# Side-chain replacements in a minibinder against a putative NADH dehydrogenase

The target is a putative NADH dehydrogenase from Actinomycetota.

Target sequence: MSEPTSEEAPERMTIVAWSGDLDKMWPTLILGSTGAAYGMRTTIFFTFWGLFPLVRDDVRITGKNTMTKALAGMNRPGISHMKLSKLQMAGAGPWMMKKLARDDKVTDPKELLDMCLELDVNLWPCEMTMEMLGLRQDQLIDGVGTPVGAATALSEMSKSQINLFI

Starting minibinder sequence: RIRKEDYAEALETYEGLPEGERRQAIIDFYKRLRRETGSERFIRALEVIIEFVEEVSDSTFEEMMRNVRRRVAEQ

Here is the predicted structure of the unmutated complex.
Amino acid sequence: MSEPTSEEAPERMTIVAWSGDLDKMWPTLILGSTGAAYGMRTTIFFTFWGLFPLVRDDVRITGKNTMTKALAGMNRPGISHMKLSKLQMAGAGPWMMKKLARDDKVTDPKELLDMCLELDVNLWPCEMTMEMLGLRQDQLIDGVGTPVGAATALSEMSKSQINLFI
Amino acid sequence: RIRKEDYAEALETYEGLPEGERRQAIIDFYKRLRRETGSERFIRALEVIIEFVEEVSDSTFEEMMRNVRRRVAEQ
């Protein structure tokens, strides 16, 4: 087998964050911040229950229809454990795991979200989910991108060497 | 927070130097950003980048800068 070319090196990573579950949001944000530290164009597309961490603490979301009630009750199929071959970041992943063992402040999900913002991770809120919940962009935390539709998210994924659904 | 201009400046610094000076120059660049900001959260994020650049292999560092180059070209 010939050596990998620069075309095969990770350039972009896109993570679809579907779950509002904190134990799944934690690895999402770790991989997002690791990708950014590695210099990758890194995007997290927050959809369905995954949108909730981007909503400001003082915002109330009311369920007005059947779809909103279903969102509250749906099971979350997740890929919470990823195979090593999908995380080929030339050593950036193993480095981040060692850092987490040394620095307990990095394990706080709020701190990890702030780190993603500070490291220029694209935080893309799902347009459909915001419309369904009656949310506006000014009800999201600062630094979040404008709402993104599924077609735009899929386009970004098609350009990404690493695609994860958590 | 790190800005798109910061990546462009980091890349310009990197490409303007002989290979043996590049890693330290990138470390020093991010340390300068850390000194210039009053934001505790940005300071913590910069510390992650600084430690990354200090600790990773030469090949990982070069791949990082290749990714930075690609990002600047897209922006």

Every structure here is computed, and every binding outcome is inferred from those models rather than measured.

## Step 1: Y7L

Y7L lowers predicted affinity relative to the starting sequence, which remains the working design. Tyr7, in binder helix 1, only grazes the target's Ala36 and Leu119, yet with leucine there the binder cannot be placed reliably. Such light contacts do not explain the loss.

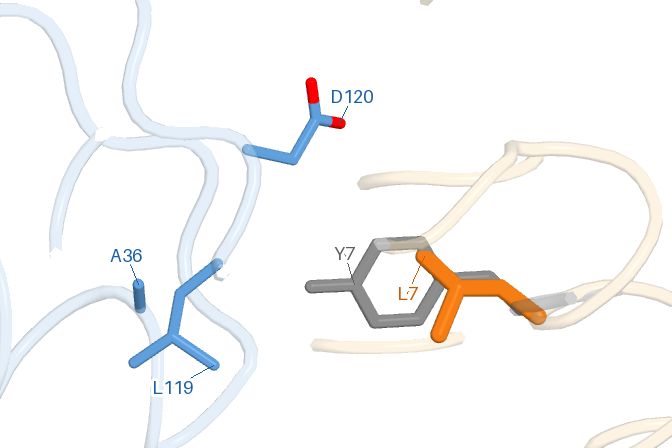
Y7L laid onto the earlier design's pose, with the old side chain gray, the new one orange, and target residues Ala36, Leu119 and Asp120 blue. Only one of the repeated predictions is pictured each time, with dashes for its possible hydrogen bonds; the discussion ignores those that don't recur across predictions.

## Step 2: I2W

With I2W, the binder is predicted to bind more weakly. Ile2, in its N-terminal loop, forms a backbone-to-backbone hydrogen bond with target Glu118 and rests against target Leu119. The tryptophan variant has no dependable pose, perhaps because the large ring cannot fit while the backbones stay paired. Ile2 is kept.

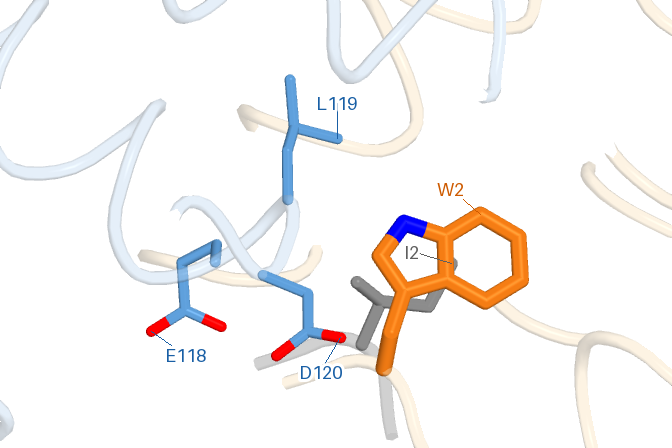
Close-up of I2W with target residues Glu118, Leu119 and Asp120.

## Step 3: R1Y

Predicted affinity decreases with R1Y. The binder's Arg1 lies against target Glu118 and hydrogen-bonds to it through its own backbone, whereas tyrosine leaves the binding mode uncertain. A flexible, positive side chain probably suits this acidic neighbor better than a neutral ring, and Arg1 stays.

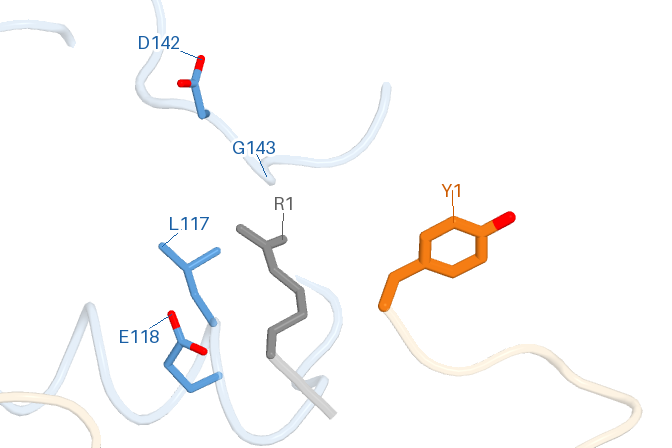
R1Y laid onto the earlier pose, with target residues Leu117, Glu118, Asp142 and Gly143.

## Step 4: N67I

N67I is computed to be strongly unfavorable. Asn67, in binder helix 4, hydrogen-bonds to the target backbone at Pro10 and Tyr38 and nestles against Gly39 and Met40. No convincing complex emerges with isoleucine, whose side chain cannot form hydrogen bonds and would likely leave those backbone groups without a partner. The working design keeps Asn67.

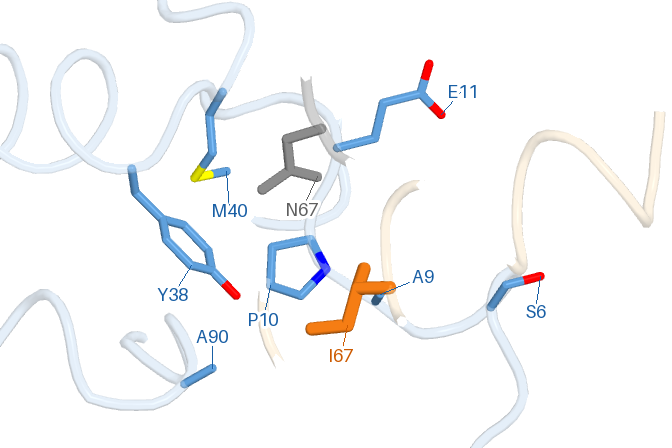
N67I laid onto the earlier pose, with target residues including Pro10, Glu11, Tyr38 and Met40.

## Step 5: E63R

Predicted affinity increases with E63R. Glu63, in binder helix 4, rests on target Tyr38, while the new arginine lies along target Glu11 and forms a salt bridge with it. Reversing the charge plausibly helps because this target loop is rich in glutamate.

The rest of the helix also engages the loop more closely. Binder Asn67 gains a hydrogen bond to target Glu11, binder Arg70 meets target Glu8, and binder Arg71 trades its contact with target Arg41 for one with Pro10. E63R enters the working design.

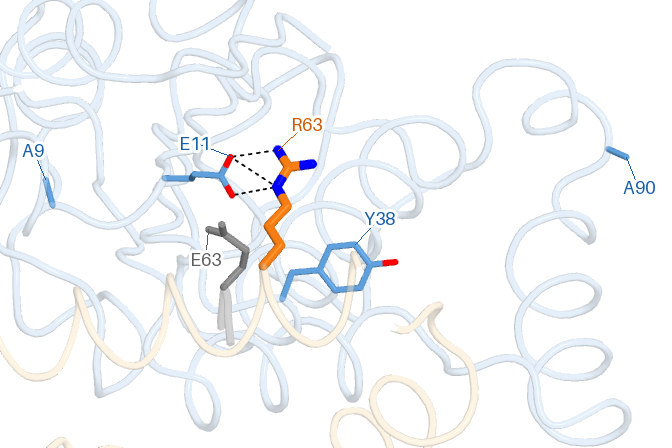
Close-up of E63R with target residues Ala9, Glu11, Tyr38 and Ala90.

## Step 6: N67R

Predicted binding is much weaker with N67R. In the working design, Asn67 now hydrogen-bonds to the target backbone at Glu11 and Tyr38 and to the Glu11 side chain, while touching Glu11 and Gly39. Arginine can donate hydrogen bonds too, but like isoleucine it gives no reliable pose. This suggests that the site needs the short reach of the amide as well as its polarity, and Asn67 remains.

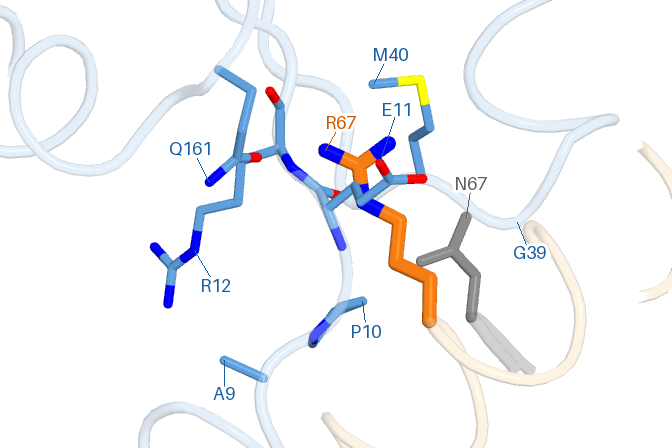
N67R laid onto the earlier pose, with target residues including Pro10, Glu11, Arg12, Gly39 and Met40.

## Step 7: F42E

F42E sharply decreases predicted affinity. Phe42, in binder helix 3, sits against target Glu118, and with glutamate in its place the binder's position becomes uncertain. The replacement removes a broad nonpolar surface and would bring a negative charge next to another, and either effect could account for the loss. Phe42 is retained.

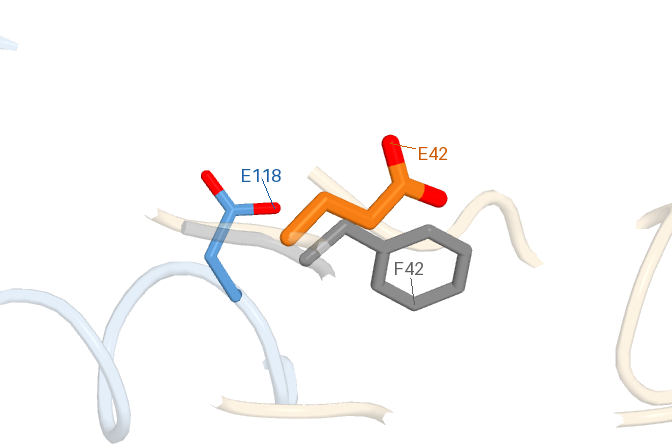
Close-up of F42E with target residue Glu118.

## Step 8: I2Y

I2Y is computed to be unfavorable. Binder Ile2 still pairs with the backbone of target Glu118 and touches Leu119, while the tyrosine variant cannot be placed with confidence. Together with I2W, this suggests that a branched aliphatic side chain fits here better than an aromatic ring. The working design is unchanged.

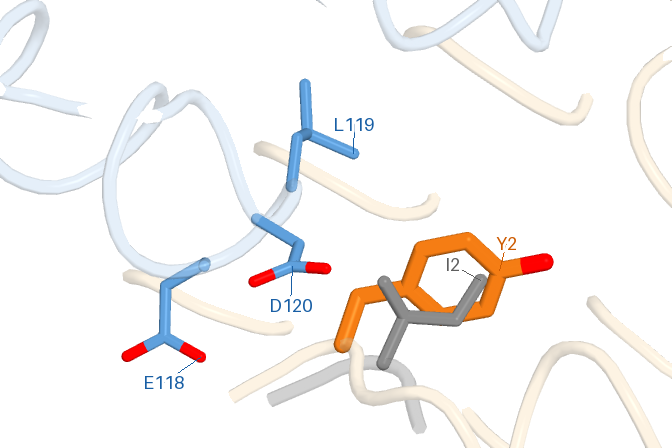
Close-up of I2Y with target residues Glu118, Leu119 and Asp120.

## Step 9: K4W

With K4W, the binder is predicted to bind more tightly. Lys4, in binder helix 1, makes no lasting contact with the target, whereas Trp4 hydrogen-bonds to target Asp120. Tryptophan carries its NH donor on a rigid ring, which may present it more steadily than lysine presents its mobile amine.

Elsewhere, binder Ile49 shifts from target Leu119 to Ala37, and binder Arg71 regains contact with target Arg41, so the benefit may extend beyond the new bond. K4W is carried forward alongside E63R.

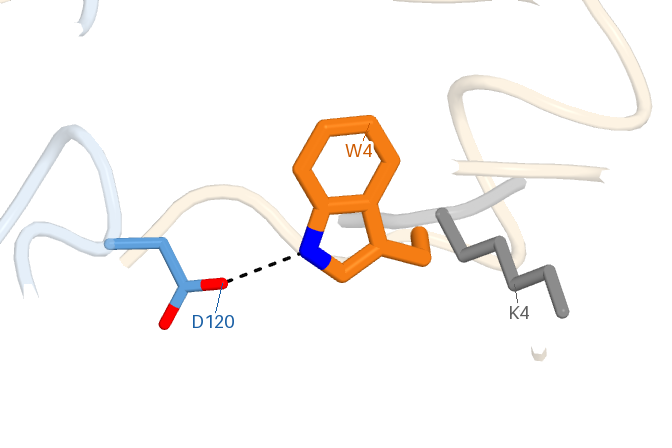
Close-up of K4W with target residue Asp120.

## Step 10: R1P

Predicted affinity is lower with R1P. By now, binder Arg1 touches target Asp120 and forms a salt bridge with it, in addition to its contact and backbone hydrogen bond with Glu118. Proline keeps only the contact with Glu118. Binder Ile49 touches target Leu119 again, but this apparently cannot make up for the missing polar interactions. Arg1 stays in place.

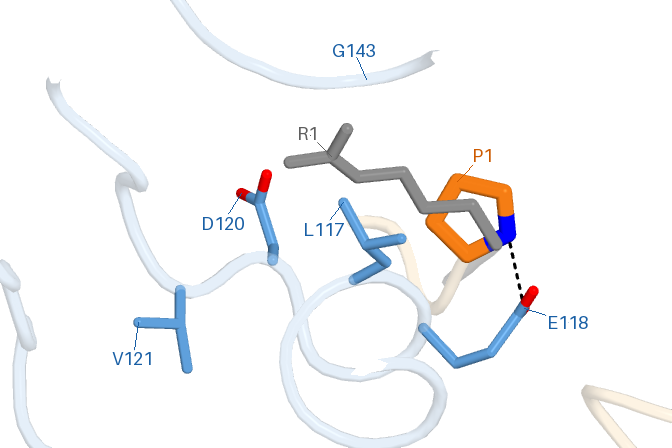
Close-up of R1P with target residues including Leu117, Glu118 and Asp120.

## Step 11: I49L

I49L is computed to be favorable. Ile49, in binder helix 3, reaches only target Ala37 in the working design, while Leu49 reaches both Ala37 and Leu119. The side chains are the same size, but leucine branches farther from the backbone, which seems to let it span this nonpolar patch. I49L joins E63R and K4W in the working design.

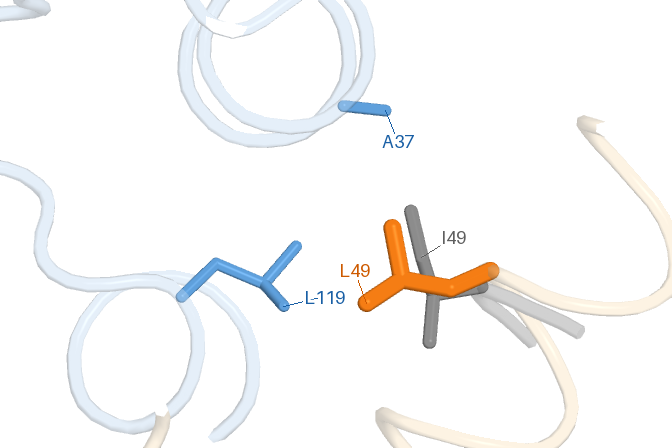
Close-up of I49L with target residues Ala37 and Leu119.

## Step 12: R63V

Predicted affinity decreases steeply with R63V. Binder Arg63 forms a salt bridge with target Glu11 and at this stage also leans on Tyr38. Valine keeps the Tyr38 contact and adds target Ser6 and Ala9, but cannot form the bridge.

Nearby, binder Asn67 loses its hydrogen bonds to the backbone and side chain of target Glu11, and binder Arg70 moves from target Glu8 to Glu11. Binder Arg66 now touches target Ser6 and hydrogen-bonds to its backbone. These new contacts appear to be a poor exchange for the polar network around Glu11, and Arg63 is kept.

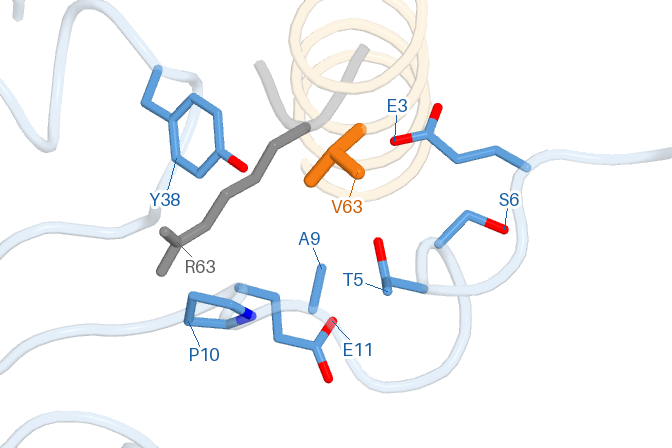
Close-up of R63V with target residues including Ser6, Ala9, Glu11 and Tyr38.

## Step 13: A45G

A45G makes predicted binding weaker. Ala45, in binder helix 3, sits against target Glu118. Glycine gives up that contact and only brushes target Leu119, while binder Ile2 loses its own contact with Leu119. The methyl group probably fills a small space at the interface, and glycine may also loosen the helix. The working design retains Ala45.

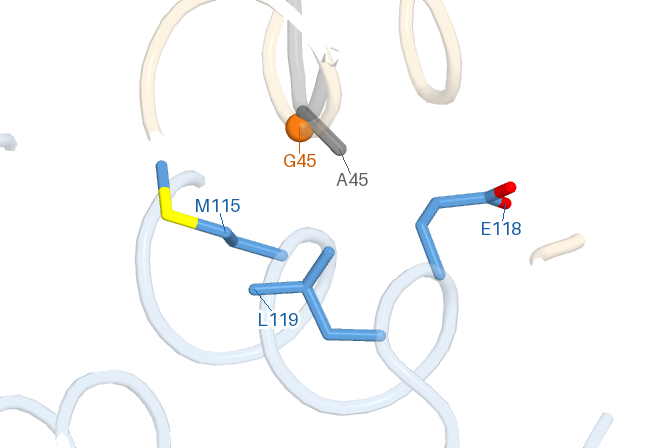
Close-up of A45G with target residues Met115, Glu118 and Leu119.

## Step 14: I2R

The I2R variant is predicted to bind far more weakly. Where binder Ile2 pairs with the backbone of target Glu118 and rests on Leu119, arginine finds no stable partner. Binder Arg1 also loses its hydrogen bond and contact with Glu118, although binder Arg3 picks up a hydrogen bond to that residue's backbone.

Since tryptophan and tyrosine also lower predicted affinity, the compact, nonpolar isoleucine likely holds this loop in register. It stays in the working design.

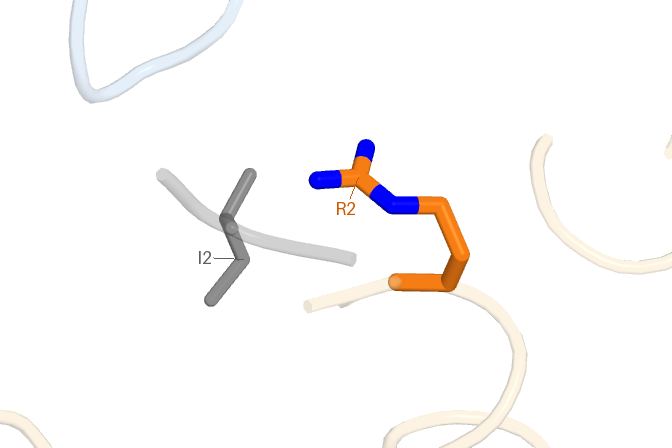
Close-up of I2R, with the previous binder laid onto the new pose and no target residue drawn.

## Step 15: F52Y

With F52Y, predicted affinity is much lower. Phe52, in binder helix 3, lies against target Ala37 and Tyr38, and tyrosine touches the same residues, so the contacts do not explain the result. One possibility is that the added hydroxyl is buried without a hydrogen-bonding partner. Phe52 remains.

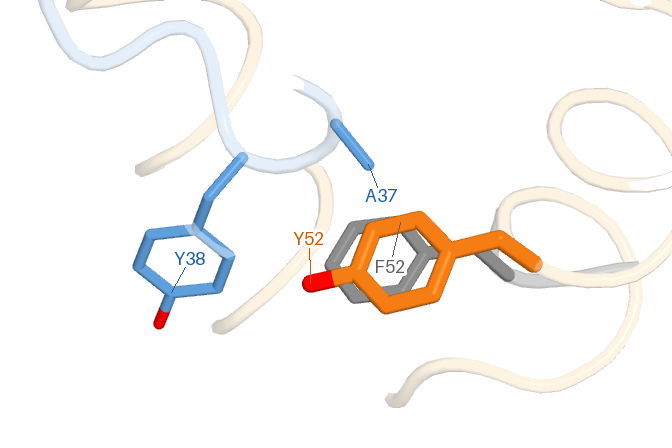
Close-up of F52Y with target residues Ala37 and Tyr38.

## Step 16: E74I

E74I leaves predicted affinity essentially unchanged. Glu74, near the end of binder helix 4, touches target Pro10, and isoleucine does the same. This contact seems to depend little on charge. With no clear gain, the working design keeps Glu74.

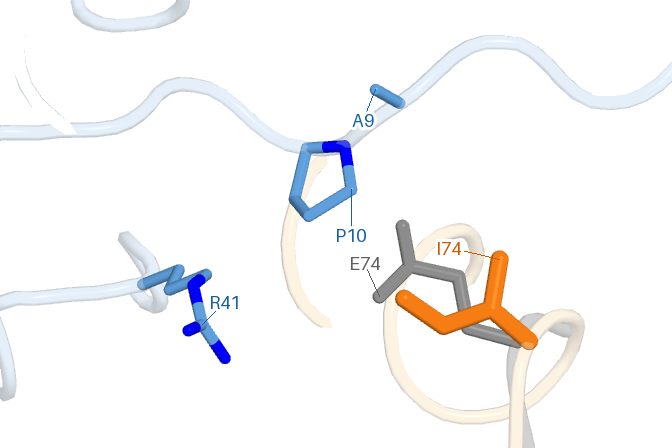
Close-up of E74I with target residues Ala9, Pro10 and Arg41.

## Step 17: L49F

L49F is computed to be highly unfavorable. Binder Leu49 spans target Ala37 and Leu119, but the phenylalanine variant has no well-defined place on the target. Isoleucine and leucine both fit here, so the larger, rigid ring probably overfills the space. Leu49 is retained.

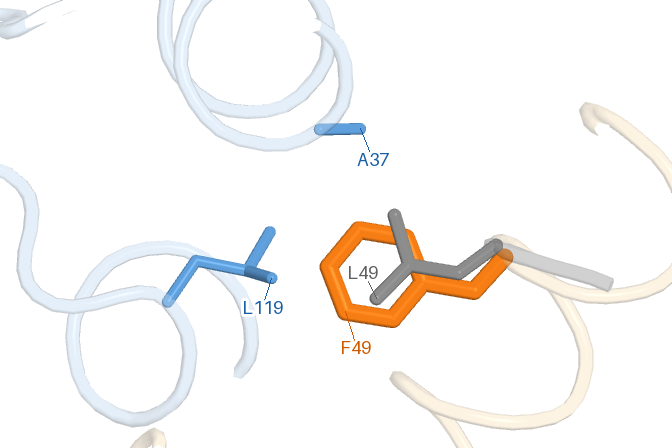
Close-up of L49F with target residues Ala37 and Leu119.

## The resulting design

The best design of the series carries K4W, I49L and E63R. Its predicted binding is much stronger than that of the starting sequence, and its interface is modelled with confidence.

Final minibinder sequence: RIRWEDYAEALETYEGLPEGERRQAIIDFYKRLRRETGSERFIRALEVLIEFVEEVSDSTFERMMRNVRRRVAEQ

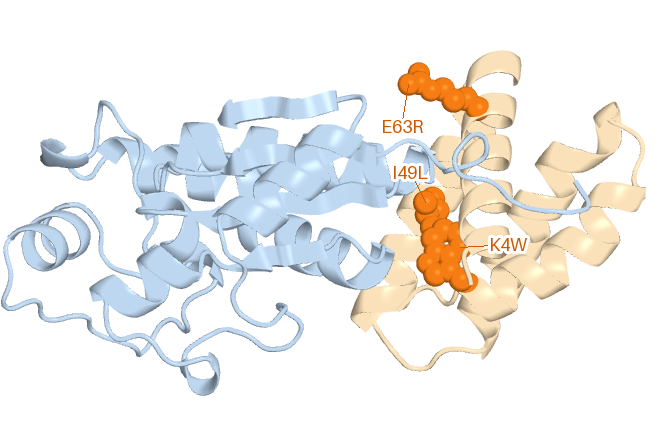
The whole final complex, with the target pale blue, the binder pale orange, and the side chains that differ from the start as orange spheres.

## What this target wants from a binder

Along the target's Glu118, Leu119 and Asp120, the predictions favor polar partners for the acids and a compact nonpolar one for the leucine. Binder Arg1 forms a salt bridge with Asp120 and binder Trp4 hydrogen-bonds to it, while binder Ile2 pairs with the Glu118 backbone and rests on Leu119. Tyrosine or proline at binder position 1, and tryptophan, tyrosine or especially arginine at position 2, lower predicted affinity.

In binder helix 3, the predictions favor closely fitted nonpolar side chains: Phe42 and Ala45 against target Glu118, Leu49 across target Ala37 and Leu119, and Phe52 on target Ala37 and Tyr38. They argue against glutamate at 42, glycine at 45, a bulky ring at 49 and even an added hydroxyl at 52. Binder Arg41 also forms salt bridges with target Asp114 and Glu118, and binder Val48 touches target Met115, though neither position is varied here.

In binder helix 4, the predictions favor a polar network around target Glu11, with a long, positive arginine at 63 and a short asparagine at 67 that also bonds to the target backbone. Glutamate or valine at 63, and isoleucine or arginine at 67, give weaker predicted binding. Binder Thr60 and Met64 on target Tyr38, and the salt bridge from binder Arg71 to target Asp120, add contacts whose importance is untested, while position 74 accepts glutamate and isoleucine about equally.